# Nanobody substitutions at a helical site on a terminase small subunit

A threonine, small and polar among largely hydrophobic neighbours, lies midway along a helix of the target, the terminase small subunit from Microbacteriaceae. The site around it extends across a loop to a neighbouring helix. The binder is a 112-residue nanobody (VHH). All structures and changes in binding described here are computational predictions, not experimental observations.

Target sequence, possibly one domain of the protein: MVARSVSVAAREGTTRELLEATRDRIAQAVEDEKTPARDLAALTKRLMETVREIEAIDAREAEAGNGEEVADGKFSAEAV

Starting nanobody: EVQLVESGGGLVQAGGSLRLSCVASGIGADTDYMAWYRQPPGNERDWVATIRRDTTAYADSVKGRFTVSRDNAKNTLYLQMNSLEPEDTATYYCWDLRKLIWGQGTLVTVSS

Backbone model:
């Protein structure tokens, strides 16, 4: 079980950055006219999955932020 | 800022047809790189079709029954759904694959 802490927030921030880079590379491949039509199905499906994972991270961060809104500091995704 | 709005969903009998619309509006709106997804009740999103300018791809489950098209003058993406089956019941979403935005969805219910 992963406890809510600074290390959890940092790890999820790093994961989000990797997912965003992956999302951007997939979107570029979909846009590339040299990408074969047969690959569009797989790429579009991977793009959807990647976006869903980012959404899941955002949902966890929003829940953590809401749970920490009475904390001492200003809002910070890393601190939560 | 670009917004996508789906419409055309409703209740239809098995074997029937519906045409869904997705209107892209706002500065920079276009329909060059679009997809349709669907989310059956209580299940995860499924890819339905992709259109990249002149290139289309379809999920096997809808091939031959669904056709994606677009009207560039109206910035509108269409999904023609024929020979509908109860398993096609879902909320249907259009996605802009470059801008990574999607609409609120339109519900399609196919009754037996």
């Amino acid at each position: 079980m992963v406890a809510r802490s600074v290390s959890v927030a940092a790890r999820e921030g790093t994961t989000r950055e990797l997912l965003e880079a992956t999302r951007d590379r997939i979107a570029q491949a979909v846009e590339d006219e040299k990408t074969p039509a047969r690959d569009l199905a797989a790429l579009t499906k991977r793009l959807m999955e990647t976006v869903r994972e980012i959404e899941a991270i955002d949902a966890r961060e929003a829940e953590a932020g809401n749970g920490e809104e009475v904390a001492d500091g200003k809002f910070s995704a890393e601190a939560v | 800022e670009v917004q996508l709005v789906e419409s055309g969903g409703g209740l239809v009998q098995a074997g029937g047809s519906l045409r869904l619309s997705c209107v892209a509006s706002g500065i920079g709106a276009d329909t060059d790189y679009m997809a349709w997804y669907r989310q059956p009740p209580g299940n995860e999103r499924d890819w339905v079709a992709t259109i990249r300018r002149d290139t289309t791809a379809y999920a096997d489950s809808v091939k031959g029954r669904f056709t994606v098209s677009r009207d560039n003058a109206k910035n509108t993406l269409y999904l023609q759904m024929n020979s509908l089956e109860p398993e096609d019941t879902a909320t249907y979403y259009c996605w802009d694959l470059r801008k990574l935005i999607w609409g609120q969805g339109t519900l399609v219910t196919v009754s037996s």

Numbering is sequential along each chain and follows no antibody scheme. The threonine is target T44, which accompanies A37, L40, A41, L47, M48 and V51 on a mostly nonpolar surface. Target V30 and the acidic E31, D32 and E33 lie to one side. The starting nanobody meets this site with all three CDRs and several framework residues. Each variant is made from, and compared with, the best design so far.

## 1. Positions 33 and 35

Changing Y to N at position 33 together with A to H at position 35 is predicted to weaken binding. In the starting CDR1, Y33 rests against target E31, while A35 only grazes target T44. The variant has no reliable modelled placement, so its contacts are unknown. Asparagine offers less surface than tyrosine and histidine needs more room than alanine, but their effects cannot be separated. Neither is kept.

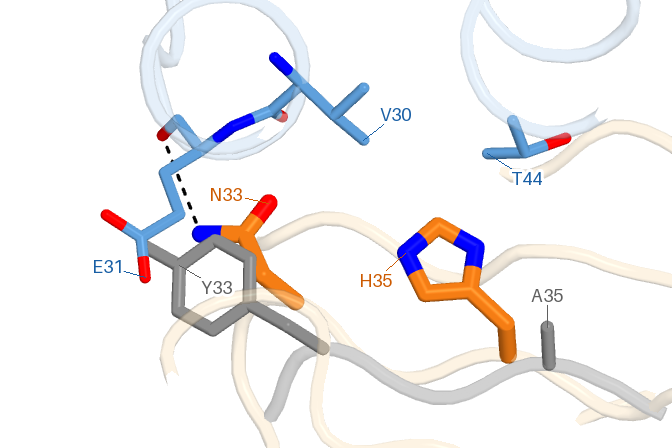
Y to N at position 33 and A to H at position 35 near target V30, E31 and T44, with old side chains gray, new ones orange and target residues blue. Dashes in these pictures mark polar contacts in a single prediction; the discussion ignores those that don't recur across predictions.

## 2. Position 50

The substitution of T to S at position 50 is predicted to be harmful. In CDR2, T50 forms a hydrogen bond with target T44. Serine retains a hydroxyl, yet the resulting complex is too uncertain to show whether the bond survives. Threonine's methyl group may help orient the hydroxyl or fill space beside it. Threonine stays.

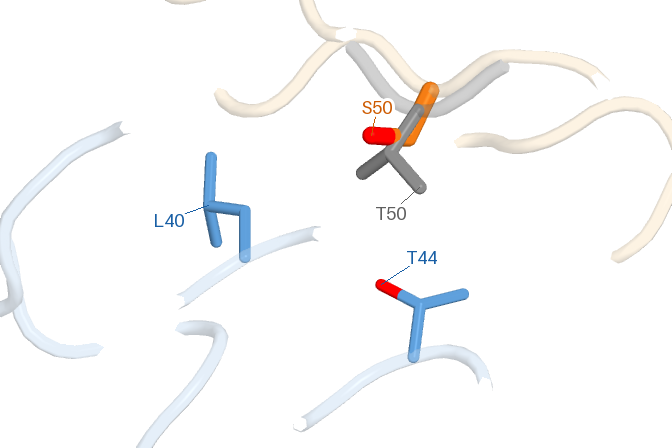
T to S at position 50 near target L40 and T44, with the variant laid onto the earlier design's pose.

## 3. Position 53

With R to A at position 53, the nanobody is expected to be a weaker binder. This CDR2 arginine makes a salt bridge with target E33, which alanine cannot form. That loss may contribute, although without a dependable structure it cannot be distinguished from other effects on the loop. The starting design remains the best so far.

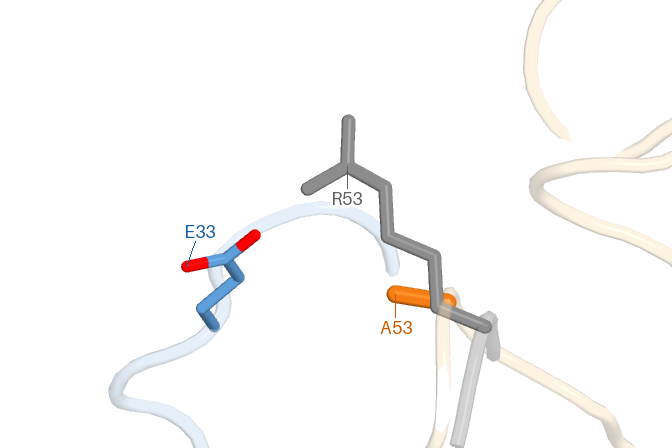
R to A at position 53, shown with target E33.

## 4. Positions 34 and 56

Combining M to V at position 34 with T to I at position 56 is predicted to strengthen binding greatly. Neither position, in CDR1 and CDR2 respectively, touches the target consistently before or after the change.

The differences appear elsewhere. Binder R52 gains a hydrogen bond to the backbone of target V30, binder W95 moves its contact from target V51 to L47, and binder L100 now meets V51. Binder Y37 loses its hydrogen bond to the target T44 backbone, and binder R45 loses its salt bridge with target E55. The two branched, nonpolar side chains may alter how the loops settle, but the contacts do not establish a cause or single out either substitution. Both are carried forward.

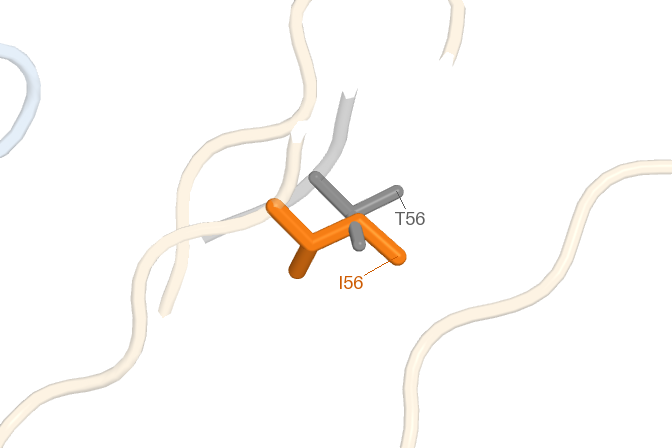
T to I at position 56, with no target residue close enough to be drawn.

## 5. Positions 35 and 50

A variant carrying A to Q at position 35 and T to L at position 50 is expected to be a much weaker binder. Both original residues face target T44, A35 with a slight touch and T50 with a hydrogen bond. Leucine has no hydroxyl for that bond, and both replacements add bulk. Crowding is plausible, but no trustworthy arrangement of the complex emerges to confirm it or assign it to either residue. The pair is discarded.

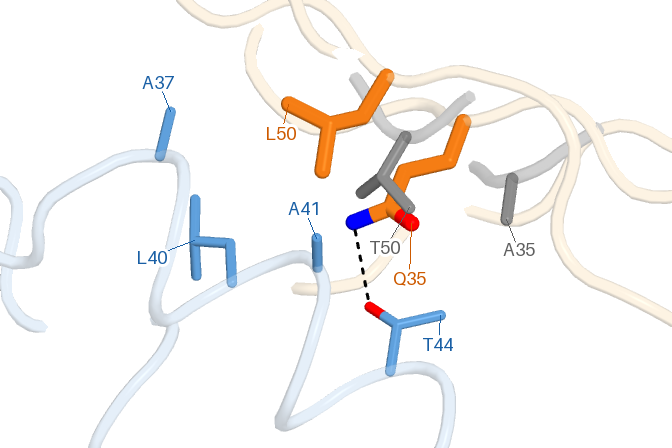
A to Q at position 35 and T to L at position 50, beside target A37, L40, A41 and T44.

## 6. Position 33

Changing Y to D at position 33 is predicted to weaken binding sharply. The tyrosine ring lies against target E31, whereas aspartate is short and would bring a negative charge toward that glutamate. The variant cannot be placed with confidence, so lost packing, perhaps compounded by repulsion, is only an inference. Tyrosine is retained.

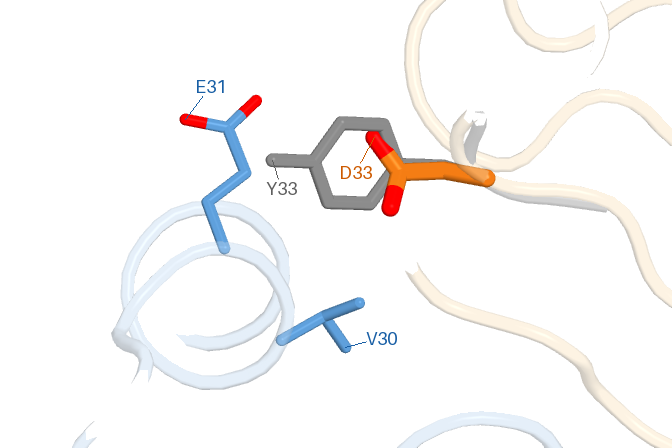
Y to D at position 33 near target V30 and E31, with the variant superimposed on the earlier design's pose.

## 7. Position 97

The substitution of L to M at position 97 is predicted to be helpful. In the best design so far, this CDR3 leucine contacts target L47. Methionine keeps that contact and also reaches target T44. Its flexible, unbranched side chain probably follows the helix surface more closely while staying hydrophobic. M97 joins V34 and I56 in the best design so far.

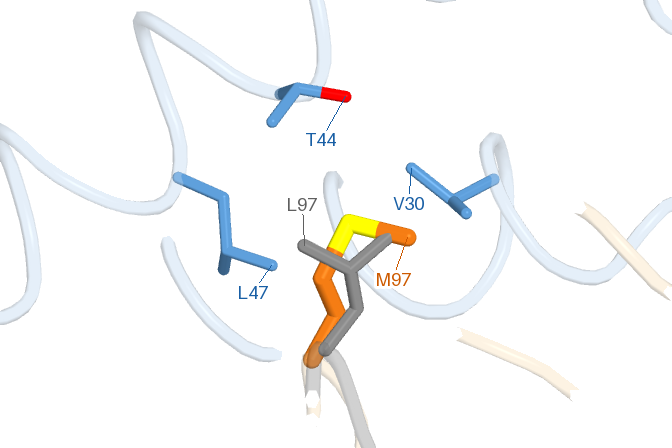
L to M at position 97, with target V30, T44 and L47.

## 8. Positions 52 and 55

Together, R to N at position 52 and T to V at position 55 are predicted to weaken binding. Binder R52 hydrogen-bonds to the backbone of target V30, D32 and T35 and lies against E31, E33 and L40. The shorter asparagine keeps only the bonds to V30 and D32 and the contact with L40. Valine, similar in shape to threonine but without its hydroxyl, preserves position 55's contacts with target A37 and L40.

Elsewhere, binder A57 gains a contact with target A37, and binder M97 with target V30. These mixed changes do not reveal which CDR2 substitution is responsible, and neither is adopted.

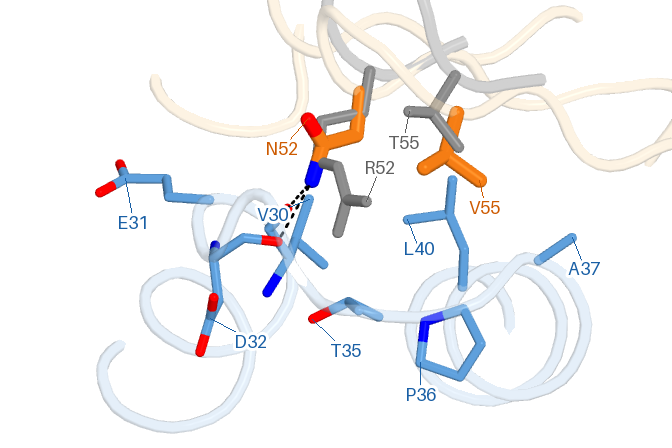
R to N at position 52 and T to V at position 55, with target V30 to D32, T35 to A37 and L40.

## 9. Position 33

Y to R at position 33 is predicted to be very harmful. Arginine could in principle pair with target E31, which the tyrosine touches, but the prediction yields no convincing complex. Since both a negative and a positive replacement fare badly, the broad aromatic ring probably matters more here than charge. Y33 stays.

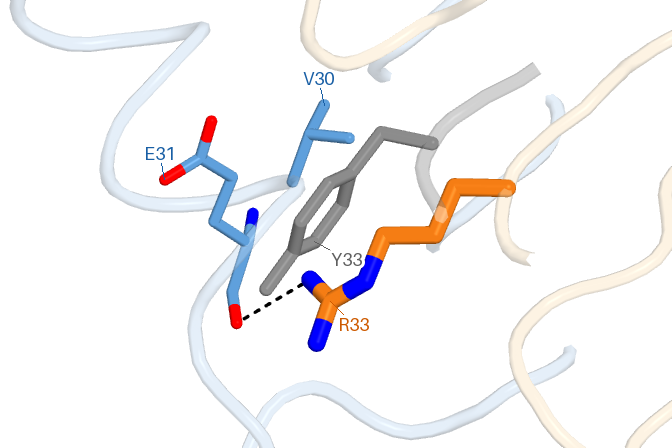
Y to R at position 33, next to target V30 and E31.

## 10. Position 54

Changing D to S at position 54 is predicted to be harmless, leaving binding about the same. Neither side chain makes a persistent contact with the target from this part of CDR2, which may explain why removing the charge matters so little. With no clear gain, aspartate is kept.

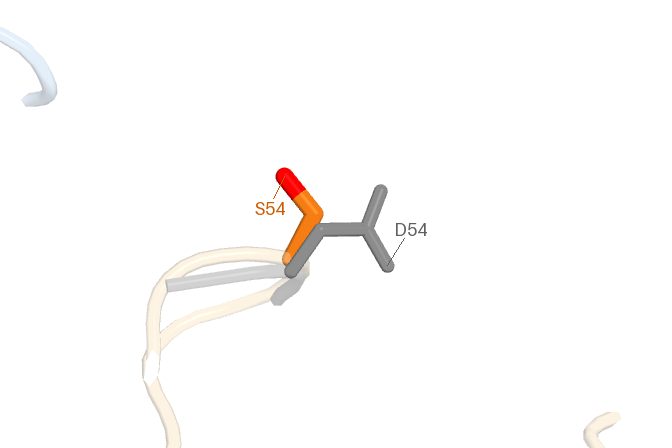
D to S at position 54, where no target residue is near enough to appear.

## 11. Position 97

With M to I at position 97, the design is expected to be a far weaker binder. Isoleucine still touches target L47 but trades the T44 contact for one with V30. Binder R52 loses its hydrogen bond to the target V30 backbone while gaining a contact with D32, and binder W95 regains target V51.

Isoleucine branches next to the backbone and may be less able than methionine to adapt to this surface. Missing T44 cannot be the whole explanation, since the leucine that methionine replaced also lacked that contact. Methionine is retained.

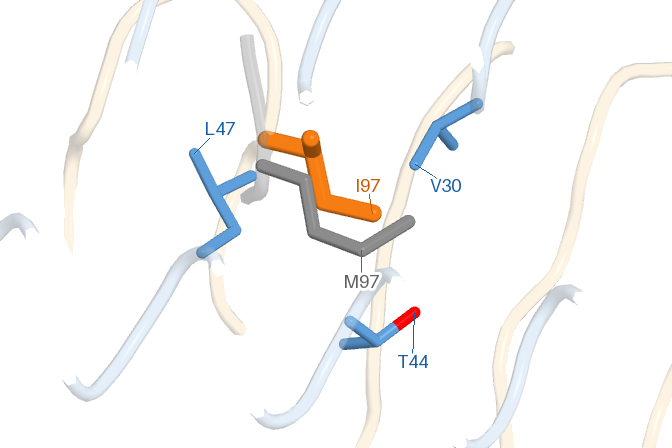
M to I at position 97, shown with target V30, T44 and L47.

## 12. Positions 57 and 97

Pairing A to Y at position 57 with M to I at position 97 is predicted to weaken binding severely. Beforehand, A57 in CDR2 sits against target L40 and M97 against target T44 and L47; afterwards the binding geometry is unresolved. Tyrosine may be too large for alanine's place, but isoleucine alone already carries a large predicted penalty, so tyrosine's own effect is unknown. Both are dropped.

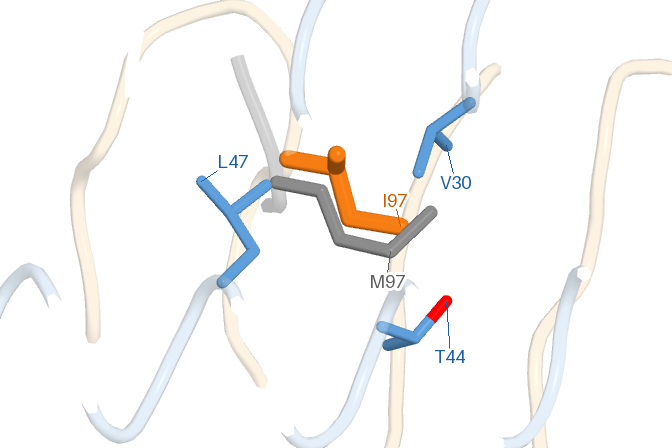
M to I at position 97, one of the variant's two substitutions, near target V30, T44 and L47.

## 13. Position 52

The substitution of R to E at position 52 is predicted to be highly harmful. Arginine donates hydrogen bonds to the backbone of target V30, D32 and T35 and touches E31, E33 and L40. Glutamate would instead place a negative charge beside three consecutive acidic target residues. Repulsion is a likely explanation, though the variant's position on the target is undetermined. It is not kept.

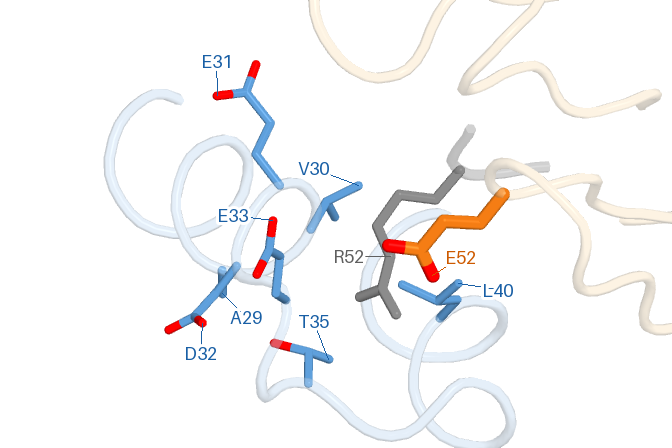
R to E at position 52, with target A29 to E33, T35 and L40.

## 14. Position 98

R to N at position 98 is expected to give a much weaker binder. This CDR3 arginine both lies along target E31 and forms a salt bridge with it. Asparagine lacks the length and the charge to do the same, and no credible bound structure is obtained. Either property, or both, may matter. Arginine stays.

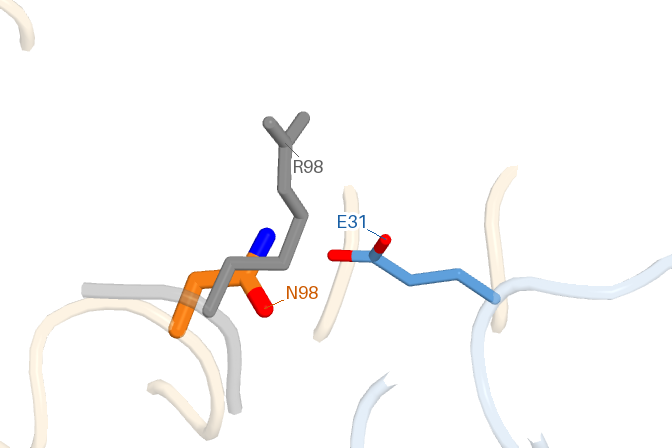
R to N at position 98, shown with target E31.

## 15. Positions 55 and 97

Combining T to S at position 55 with M to I at position 97 is predicted to weaken binding substantially. Binder T55 contacts target A37 and L40, and binder M97 contacts T44 and L47, but the variant's contacts cannot be read reliably. Serine would offer the nonpolar pair less surface. However, isoleucine could account for the outcome by itself, so serine cannot be judged. Neither is carried forward.

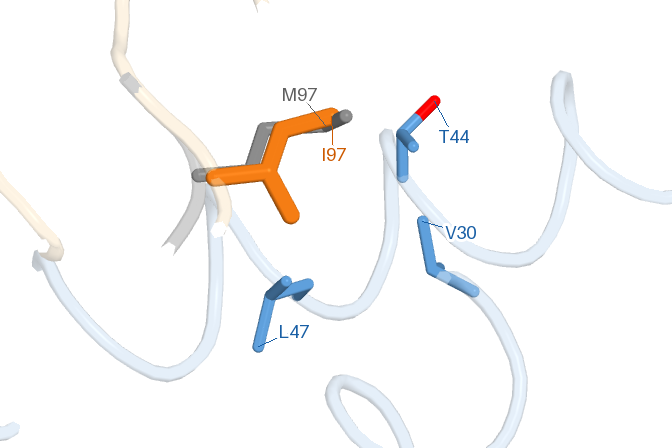
M to I at position 97 in this double variant, beside target V30, T44 and L47.

## 16. Position 52

Changing R to T at position 52 is predicted to strengthen binding. Threonine gives up all of arginine's hydrogen bonds to the target backbone and its contacts with E31 and E33, keeping only L40. Binder Y33 now also touches target V30. Binder R53 loses its salt bridge with target E33, and binder D54 comes against that glutamate despite their like charges.

The contacts do not readily explain the gain. A compact, neutral side chain might fit beside L40 without the cost of immobilising a long arginine, and it avoids the charge that glutamate introduces here. The substitution is kept.

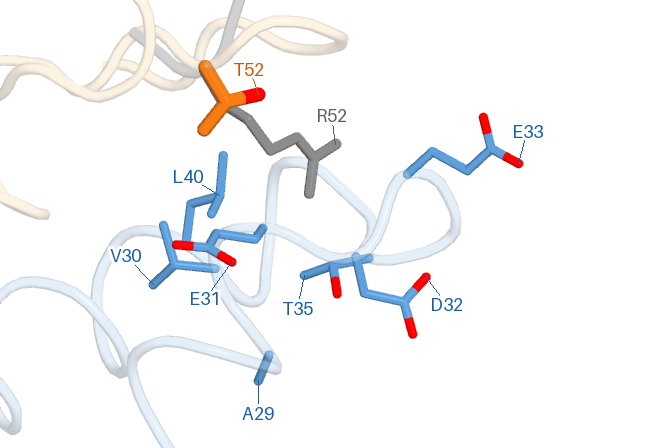
R to T at position 52, with target A29 to E33, T35 and L40.

## The final design and what the target favors

The best design overall carries M to V at position 34, R to T at position 52, T to I at position 56 and L to M at position 97. It is expected to be a much stronger binder than the starting nanobody, and its interface is modelled with confidence.

Final nanobody: EVQLVESGGGLVQAGGSLRLSCVASGIGADTDYVAWYRQPPGNERDWVATITRDTIAYADSVKGRFTVSRDNAKNTLYLQMNSLEPEDTATYYCWDMRKLIWGQGTLVTVSS

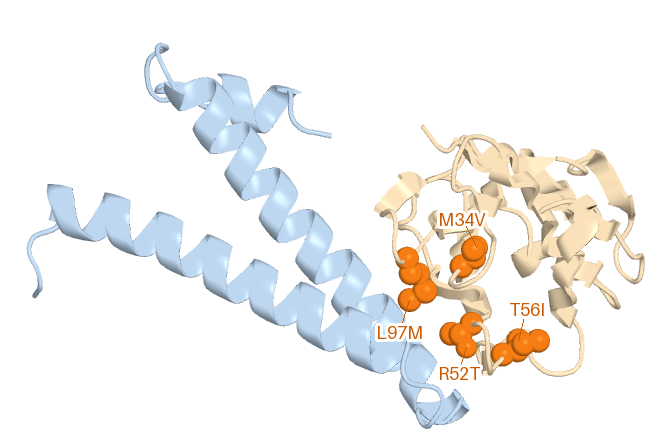
The whole final complex, with the target pale blue, the binder pale orange and side chains that differ from the start as orange spheres.

The predictions favor broad nonpolar coverage of the helix around target T44. Framework Y37 and W47 flank that threonine, while binder W95, L100 and W102 between them cover target L47, M48 and V51, although none of these binder positions is varied here. At binder position 97, flexible methionine spans target V30, T44 and L47 and is preferred to leucine and especially to isoleucine. Compact binder residues T52, T55 and A57 surround target L40. Away from direct contact, V34 and I56 are favored as a pair.

The predictions also favor threonine at binder position 50 for its hydrogen bond to target T44, and an aromatic Y33 and a long, positive R98 against target E31. Arginine is preferred to alanine at position 53 in the starting design, though its salt bridge is absent from the final one. The changes to avoid are a charged residue at 33, serine at 50, glutamate at 52, isoleucine at 97, asparagine at 98, and added bulk at 35 and 50 together. Extra polar contacts do not by themselves improve predicted binding, which appears to depend more on how well each side chain fits its place.